A binder for this site on a bacterial SRPBCC family protein has to grip a surface made largely of β-strands, where aliphatic side chains lie among threonines, a few charges and polar backbone groups. Covering the nonpolar parts is favorable, but any polar group stripped of water along the way needs a new partner. All structures and outcomes described here are computed predictions, not measurements, and real binding may differ.

Target sequence: MKNIGLTLLSLLVLLPFASRADERALLVVAEAVEINAQPAEVWKFVKRFDGLKDWHPAFAKSEIIKGRDGHVGAVRALTVKDGPTFTEELLAINDASMAYTYDIIESPLPLDRYQSTMTVKPNSSGGTTVTWIGTFVRKNPRDNLAEGESDAGAVKFISGAYAGGLQNLKKVMESK

Starting design, a helical minibinder of 78 residues: MSEDEEEEEERFERIKRRQAEQAFESFREQLSDPDVKDLEDIIEIVRQFILYARALGVEATDEQIEEFVRALLKKLKQ

Computed backbone of the complex, before any changes:
């Protein structure tokens, strides 16, 4: 059993241009949908931080548990259908640019450092593009993990959640 | 408009810029990954780069664009 303290210091010296000891790759996901509805109507609907259950088919419940909906610092609790609960915090929202950013406070997902932005923009056809993007790392620092814990698995899971939610948002907004 | 709303807008611009910078770096690093070989995967990375810039409303700097294009050309030469 070796001098672990000295080894850690030597390792830090050997990485002069690297970020700290966190070597996990930053993962990025982006999904988008085109909606035949007015941007202002889409934004009014999706900006409700507690309203995720009204369009995202994966969630049975969404509600504000701290702060006020639409205000920075609001915390929502999301309950997956037949599944666990997440908590997420609104970090920023801007009505003029029709976008908001949030992160995860507590989650059963095998992810860390999750941050996500929803944006609403006019498209060239008189309708709306909604974009959902996220950045995160896998929680487990080990490599060669099971699919659900690997980088590829995490990307697939989040991409699927974004794409599936946006497709149903399209159906909801276009049926109005 | 209140001064609090102006401060929130400035903070949001900083958040968007920081997230865009991280994503642009990640897309460049993905092109360097030796497991990324198929043209479809390379095209998807380019599409994601463009989508992030559009979604966040943050223009990539000339340096970021140049670095991405260099990584792309290097990948295509492999």
């Amino acid at each position: 059993m070796k001098n672990i303290g000295l080894t850690l210091l030597s390792l830090l010296v050997l990485l002069p241009f690297a970020s700290r000891a966190d070597e996990r790759a930053l993962l990025v996901v982006a999904e988008a949908v085109e909606i035949n509805a007015q941007p202002a109507e889409v934004w009014k609907f999706v900006k409700r931080f507690d309203g995720l259950k009204d369009w995202h088919p994966a969630f049975a419940k969404s509600e504000i548990i701290k702060g006020r909906d639409g205000h920075v610092g609001a915390v929502r609790a999301l309950t997956v259908k037949d599944g666990p609960t997440f908590t997420e915090e609104l970090l920023a929202i801007n009505d003029a640019s029709m976008a908001y950013t949030y992160d995860i406070i507590e989650s059963p997902l095998p992810l860390d450092r999750y941050q996500s932005t929803m944006t609403v923009k006019p498209n060239s056809s008189g309708g709306t593009t909604v974009t959902w993007i996220g950045t995160f790392v896998r929680k487990n620092p080990r490599d060669n993990l099971a699919e659900g814990e690997s980088d590829a698995g995490a990307v697939k899971f989040i991409s699927g959640a974004y794409a599936g939610g946006l497709q149903n948002l399209k159906k909801v907004m276009e049926s109005k | 408009m209140s001064e609090d709303e102006e401060e929130e807008e400035e903070r949001f611009e900083r958040i968007k810029r920081r997230q865009a910078e991280q994503a642009f770096e990640s897309f460049r690093e993905q092109l360097s990954d030796p497991d990324v070989k198929d043209l479809e995967d390379i095209i998807e990375i380019v599409r994601q780069f463009i989508l992030y810039a559009r979604a966040l409303g943050v223009e990539a700097t000339d340096e970021q664009i140049e670095e991405f294009v260099r990584a792309l050309l290097k990948k295509l030469k492999q």

In the starting model, binder helix 1 runs from F12, which rests on target A92, I93, N94, A99 and Y100, to F27, which meets target V28. Helix 2 sets Q48, L51, Y52, A55 and L56 against the strands carrying target A30, T117 and I133. Mutations always refer to the binder, and each variant is built on and compared with the current lead, the best design up to that point.

Variant I15V gives a loss of predicted affinity. Binder I15, in helix 1, leans on target T101, and with valine the model finds no reliable placement for the binder. Valine keeps the β-branch but is one carbon shorter, so the contact may depend on the reach of isoleucine.

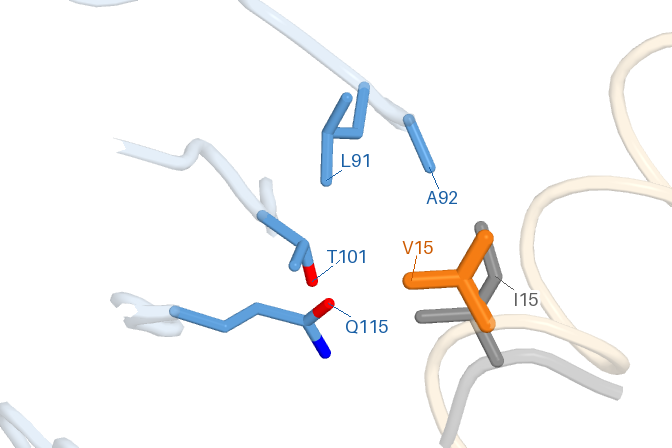
I15V beside target L91, A92, T101 and Q115, with the old side chain in gray, the new one in orange and target residues in blue. Here and below, any dashes link polar atoms that lie close in one sampled model; the text goes by what most predictions agree on, which may be fewer bonds.

Once I15R is introduced, the modelled interaction weakens. The arginine lies against target L91 instead of T101, while binder F12 loses target I93 and binder L51 loses target A32. A long, charged side chain seems a poor substitute for a compact hydrocarbon here, and the starting design remains the current lead.

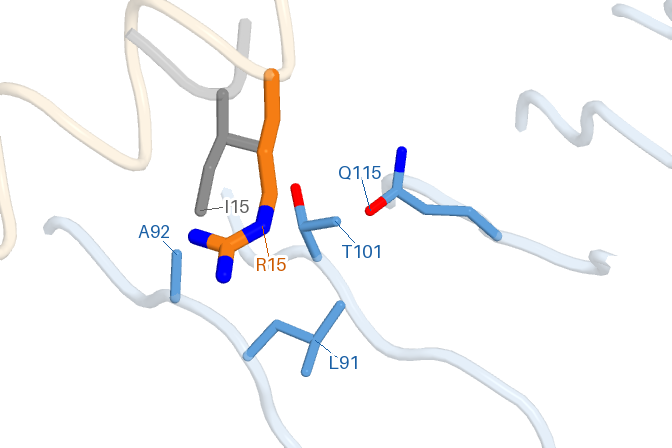
I15R with target L91, A92, T101 and Q115.

The predicted consequence of R54P is strengthened binding. In helix 2, the backbone of R54 hydrogen-bonds to target K121, whereas proline only grazes target K121 and T131. Elsewhere, binder R47 gains a salt bridge to target E31 and binder F12 reaches target T101. Against this, binder E44 comes near the like charge of target E31, and binder L51 and Y52 give up some packing. Proline restricts the backbone and may reseat the helix, and removing a positive charge near the target lysine could also help. R54P is carried forward.

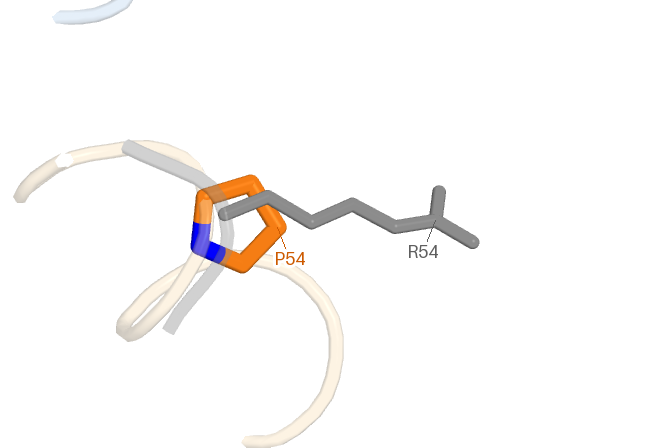
R54P, with no target residue near enough to be drawn.

Variant I15R, now on the R54P background, gives a large loss of predicted affinity. This time arginine keeps the contact that isoleucine makes with target T101 and adds target Q115, but binder R11 loses its hydrogen bond to the backbone of target L91. Two arginines one helical turn apart may crowd or repel each other.

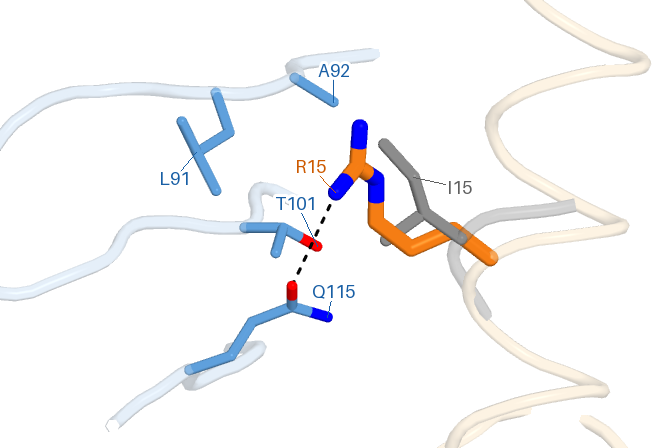
I15R among target L91, A92, T101 and Q115.

With S26A in helix 1, the computed interaction strengthens. The serine hydrogen bond to the backbone of target L26 gives way to nonpolar contact with the same loop residue, and binder R47 gains a hydrogen bond to the backbone of target A30. Alanine favors a helix more than serine does and has no hydroxyl to desolvate, which plausibly outweighs the lost bond. The current lead becomes S26A/R54P.

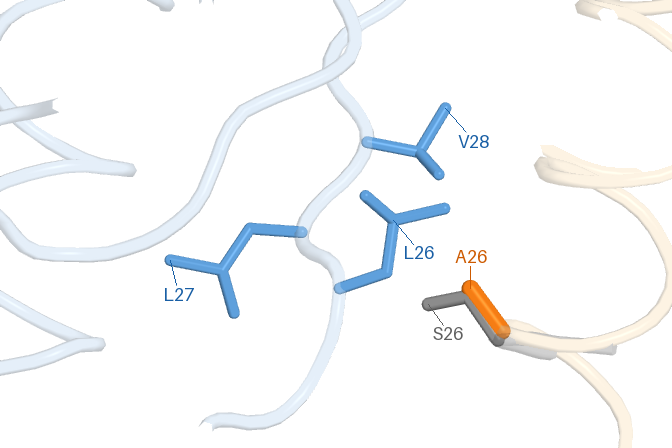
S26A next to target L26, L27 and V28.

The expected consequence of F12I/I15R is greatly weakened binding. In the current lead, binder F12 covers target A92 to N94 and A99 to T101, and binder I15 shares target T101. With both replaced, no dependable bound arrangement emerges. The earlier results cast suspicion on arginine, but this pair does not separate the two mutations.

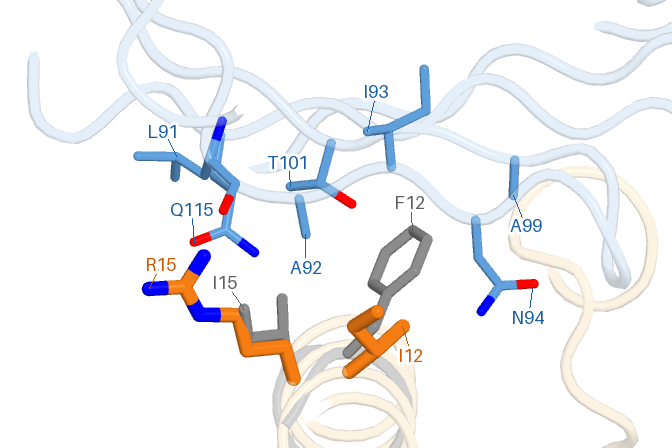
F12I/I15R laid onto the earlier design's pose, with target L91, A92, I93, N94, A99, T101 and Q115.

Variant G57D/V69R brings a steep loss of predicted affinity. Neither G57, in a binder loop, nor V69, in helix 3, has a consistent partner on the target. The aspartate forms a salt bridge with target K121, while the arginine remains unengaged. Binder L51 and Y52 recover some packing, and binder R47 loses its bond to the backbone of target A30. These contacts do not explain so large a loss, which may arise within the binder's own fold.

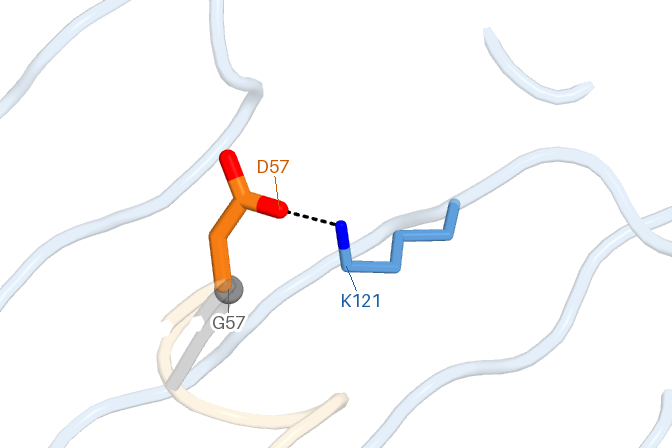
G57D with target K121.

Once R18Q/Q22L is introduced, the predicted interaction weakens sharply. Of these helix 1 residues, Q22 rests against target L26 and R18 makes no lasting contact with the target. Leucine might seem a natural match for another leucine, yet the variant cannot be placed with confidence, and the pair alone does not show which mutation is responsible.

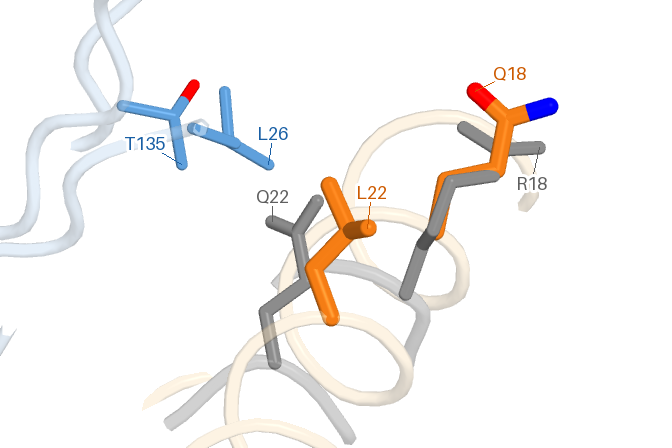
R18Q/Q22L with target L26 and T135.

The modelled consequence of Q48R/L51R is much weaker binding. In helix 2, Q48 lies on target V29 and A30 and hydrogen-bonds to the backbone of the latter, which binder L51 also contacts. With two arginines the binding mode becomes uncertain. Although target E31 offers a negative charge nearby, this small nonpolar patch probably cannot accommodate both bulky cations.

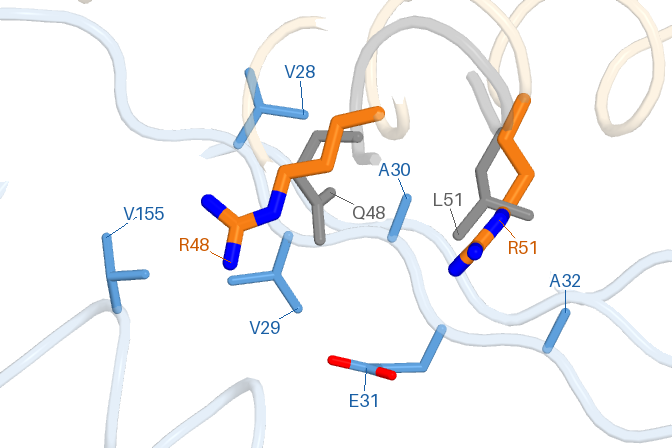
Q48R/L51R with target V28, V29, A30, E31, A32 and V155.

Variant I15R, made alone on S26A/R54P, shows a large drop in predicted affinity. The packing of isoleucine against target T101 gives way to a complex too uncertain to interpret. Arginine has now been unfavorable on three backgrounds, and it suffices to produce a loss like that of F12I/I15R.

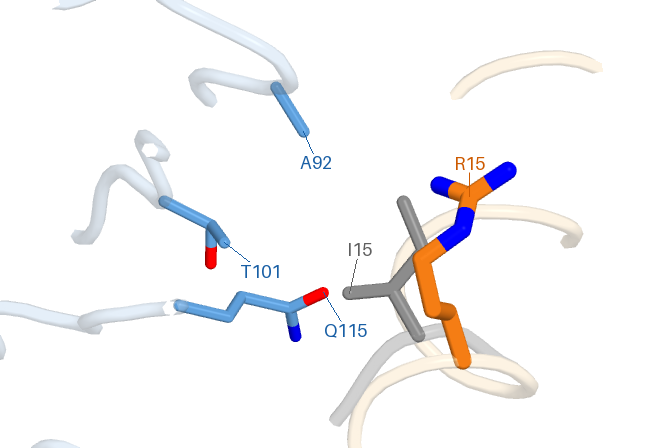
I15R laid onto the earlier design's pose, with target A92, T101 and Q115.

When G57D is introduced by itself, the computed interaction weakens. Aspartate again pairs with target K121 where glycine has no partner, but binder A26 leaves target L26 and binder R47 loses its bond to target A30. Glycine permits backbone angles that other residues adopt less easily, so the salt bridge may come at the price of a strained loop. The loss is smaller than for G57D/V69R, suggesting that V69R adds a cost of its own.

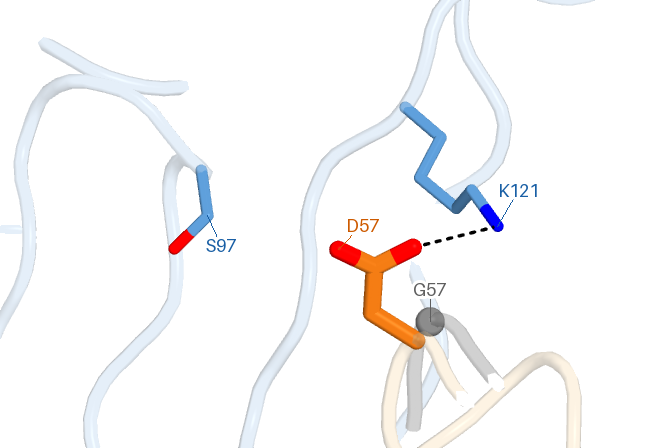
G57D with target S97 and K121.

The predicted consequence of Q30L/Y52L is weakened binding. Binder Q30, in helix 1, only brushes target L26, and leucine there has no stable contact. At binder position 52, leucine skims target I133 much as tyrosine does. Binder L51 gains target A32 and binder R47 loses its bond to target A30. Neither leucine finds appreciable new packing, but the loss cannot be assigned to either one.

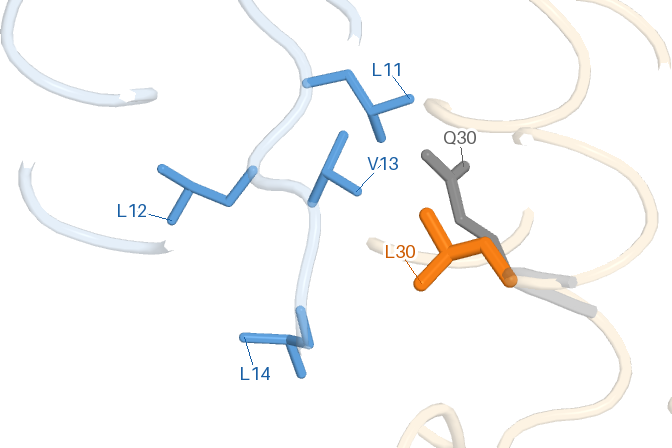
Q30L, with the old binder laid onto the new pose and target L11, L12, V13 and L14 drawn.

Variant L76A gives a severe loss of predicted affinity. Binder L76 sits in helix 3 without any regular target contact, yet shortening it leaves the complex poorly defined. Interface contacts offer no explanation. The leucine may help hold the binder's helices together.

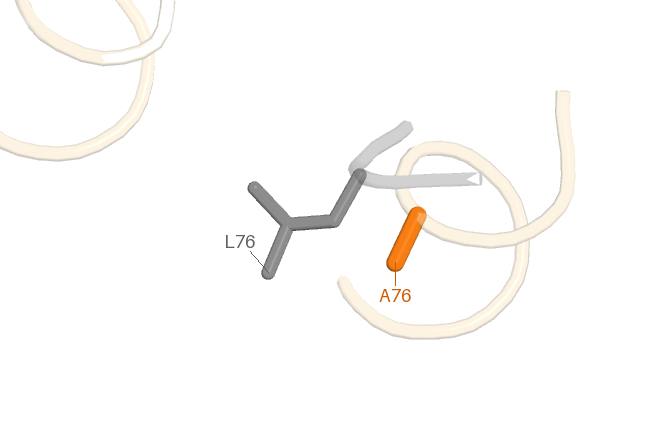
L76A laid onto the earlier design's pose, with no target residue close enough to be drawn.

Once E9Q/Y52F is introduced, the modelled interaction weakens greatly. In helix 1, glutamate and glutamine alike make only glancing contact with target N94. In helix 2, phenylalanine settles on target V28, I133 and T135, where tyrosine merely grazes I133. Binder E44 is no longer close to target E31, but binder R47 loses its bond to target A30 and binder A55 loses target I133. The mixed changes do not account for the size of the loss, and they show that more packing at one residue need not mean a better design.

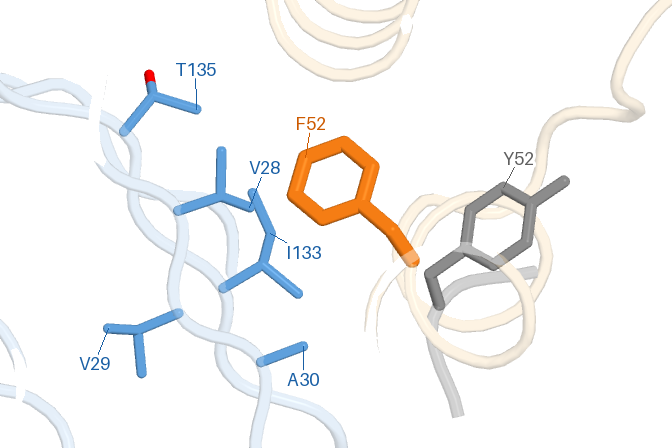
Y52F with target V28, V29, A30, I133 and T135.

The computed consequence of R18Q alone is far weaker binding. Neither side chain engages the target steadily, but the surrounding interface shifts. Binder F12, R47 and A55 lose their links to target T101, A30 and I133, respectively, while binder L51 and Y52 gain packing. The arginine may act indirectly, perhaps by stabilizing the glutamate-rich helix 1. R18Q could thus account for the R18Q/Q22L result, leaving the effect of Q22L unknown.

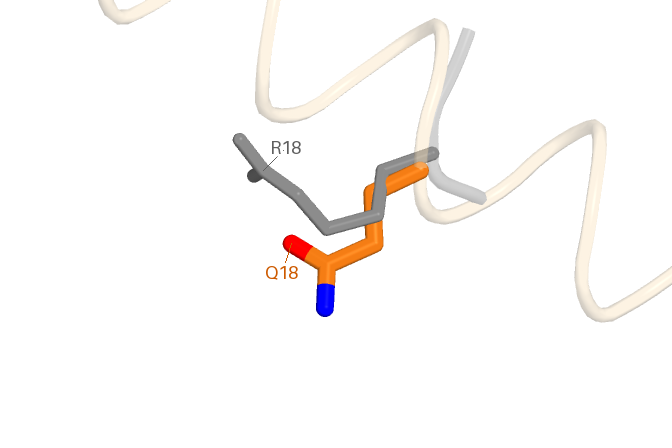
R18Q, with no target residue within drawing distance.

Variant F12I/Y52I gives a gain in predicted affinity. Binder I12 covers target A92, I93, N94, A99 and Y100, retaining all of the phenylalanine's partners except T101, and binder I52 sits firmly on target I133, which tyrosine only skims. Binder R11 gains packing with target A92 and binder Q19 with target I133. Binder A26 moves from target L26 to V28, which binder A23 releases, and binder R47 loses its bond to target A30, so that bond appears dispensable. Compact aliphatic side chains may let the helices fit the sheet more closely, although neither mutation can be credited separately. Both join the current lead.

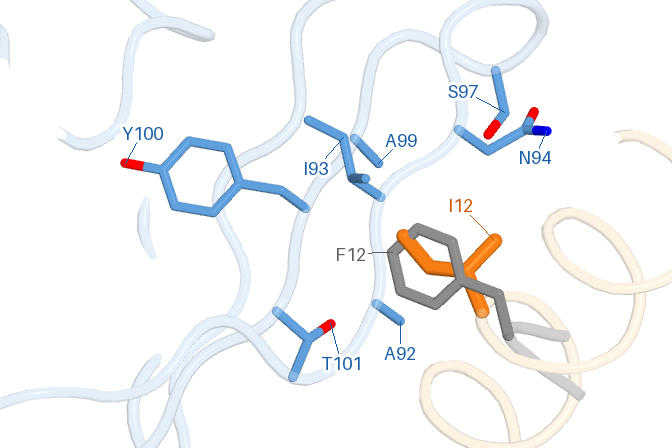
F12I with target A92, I93, N94, S97, A99, Y100 and T101.

With Q48L introduced, the predicted interaction persists essentially unaltered. Leucine keeps the packing of glutamine on target A30 but cannot make its hydrogen bond to that backbone. Binder K16 and A23 gain target T117 and V28, respectively, and binder A26 returns to target L26, while binder Q19 loses target I133 and binder Q30 loses a hydrogen bond to the backbone of target V28. These exchanges apparently cancel, and the current lead keeps Q48.

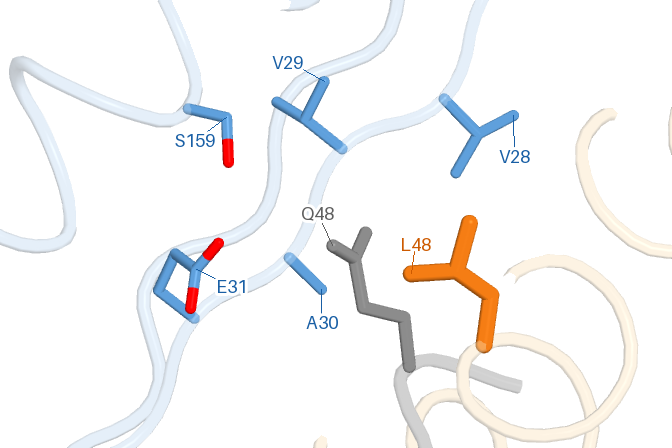
Q48L with target V28, V29, A30, E31 and S159.

The best design overall is F12I/S26A/Y52I/R54P, which has a confidently modelled interface and is predicted to bind far better than the starting design.

Its sequence: MSEDEEEEEERIERIKRRQAEQAFEAFREQLSDPDVKDLEDIIEIVRQFILIAPALGVEATDEQIEEFVRALLKKLKQ

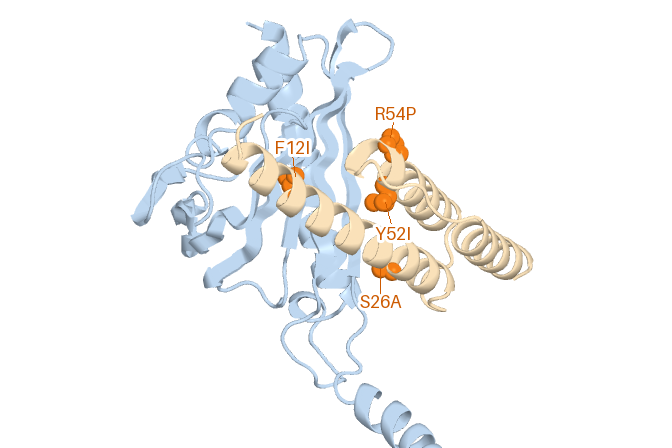
The whole final complex, with the target in pale blue, the binder in pale orange and the side chains that differ from the start as orange spheres.

For this target, the predictions favor two helices that lay mostly compact nonpolar side chains across the strands. In helix 1, position 12 needs a hydrophobic residue for the patch around target A92 and Y100, and position 15 prefers isoleucine to valine or arginine against target T101. Alanine is preferred to serine at binder position 26, where it joins binder F27 on target V28. In helix 2, L51 covers target A30 to A32, I52 and L56 meet target I133, and A55 meets target T131, with proline favored over arginine at position 54.

Polar contacts complete the modelled interface. Binder R11, Q19, Q30 and Q48 hydrogen-bond to the target backbone at L91, Q115, V28 and A30, respectively, although leucine serves about equally well at position 48. Binder Q19 also bonds to target T117, and binder R47 pairs with target E31. The predictions argue against arginine at binder position 15 or at 48 and 51 together, and against trading the loop glycine at 57 for aspartate, even with a salt bridge in return. They also favor keeping binder R18 and L76, which matter without being steady parts of the interface.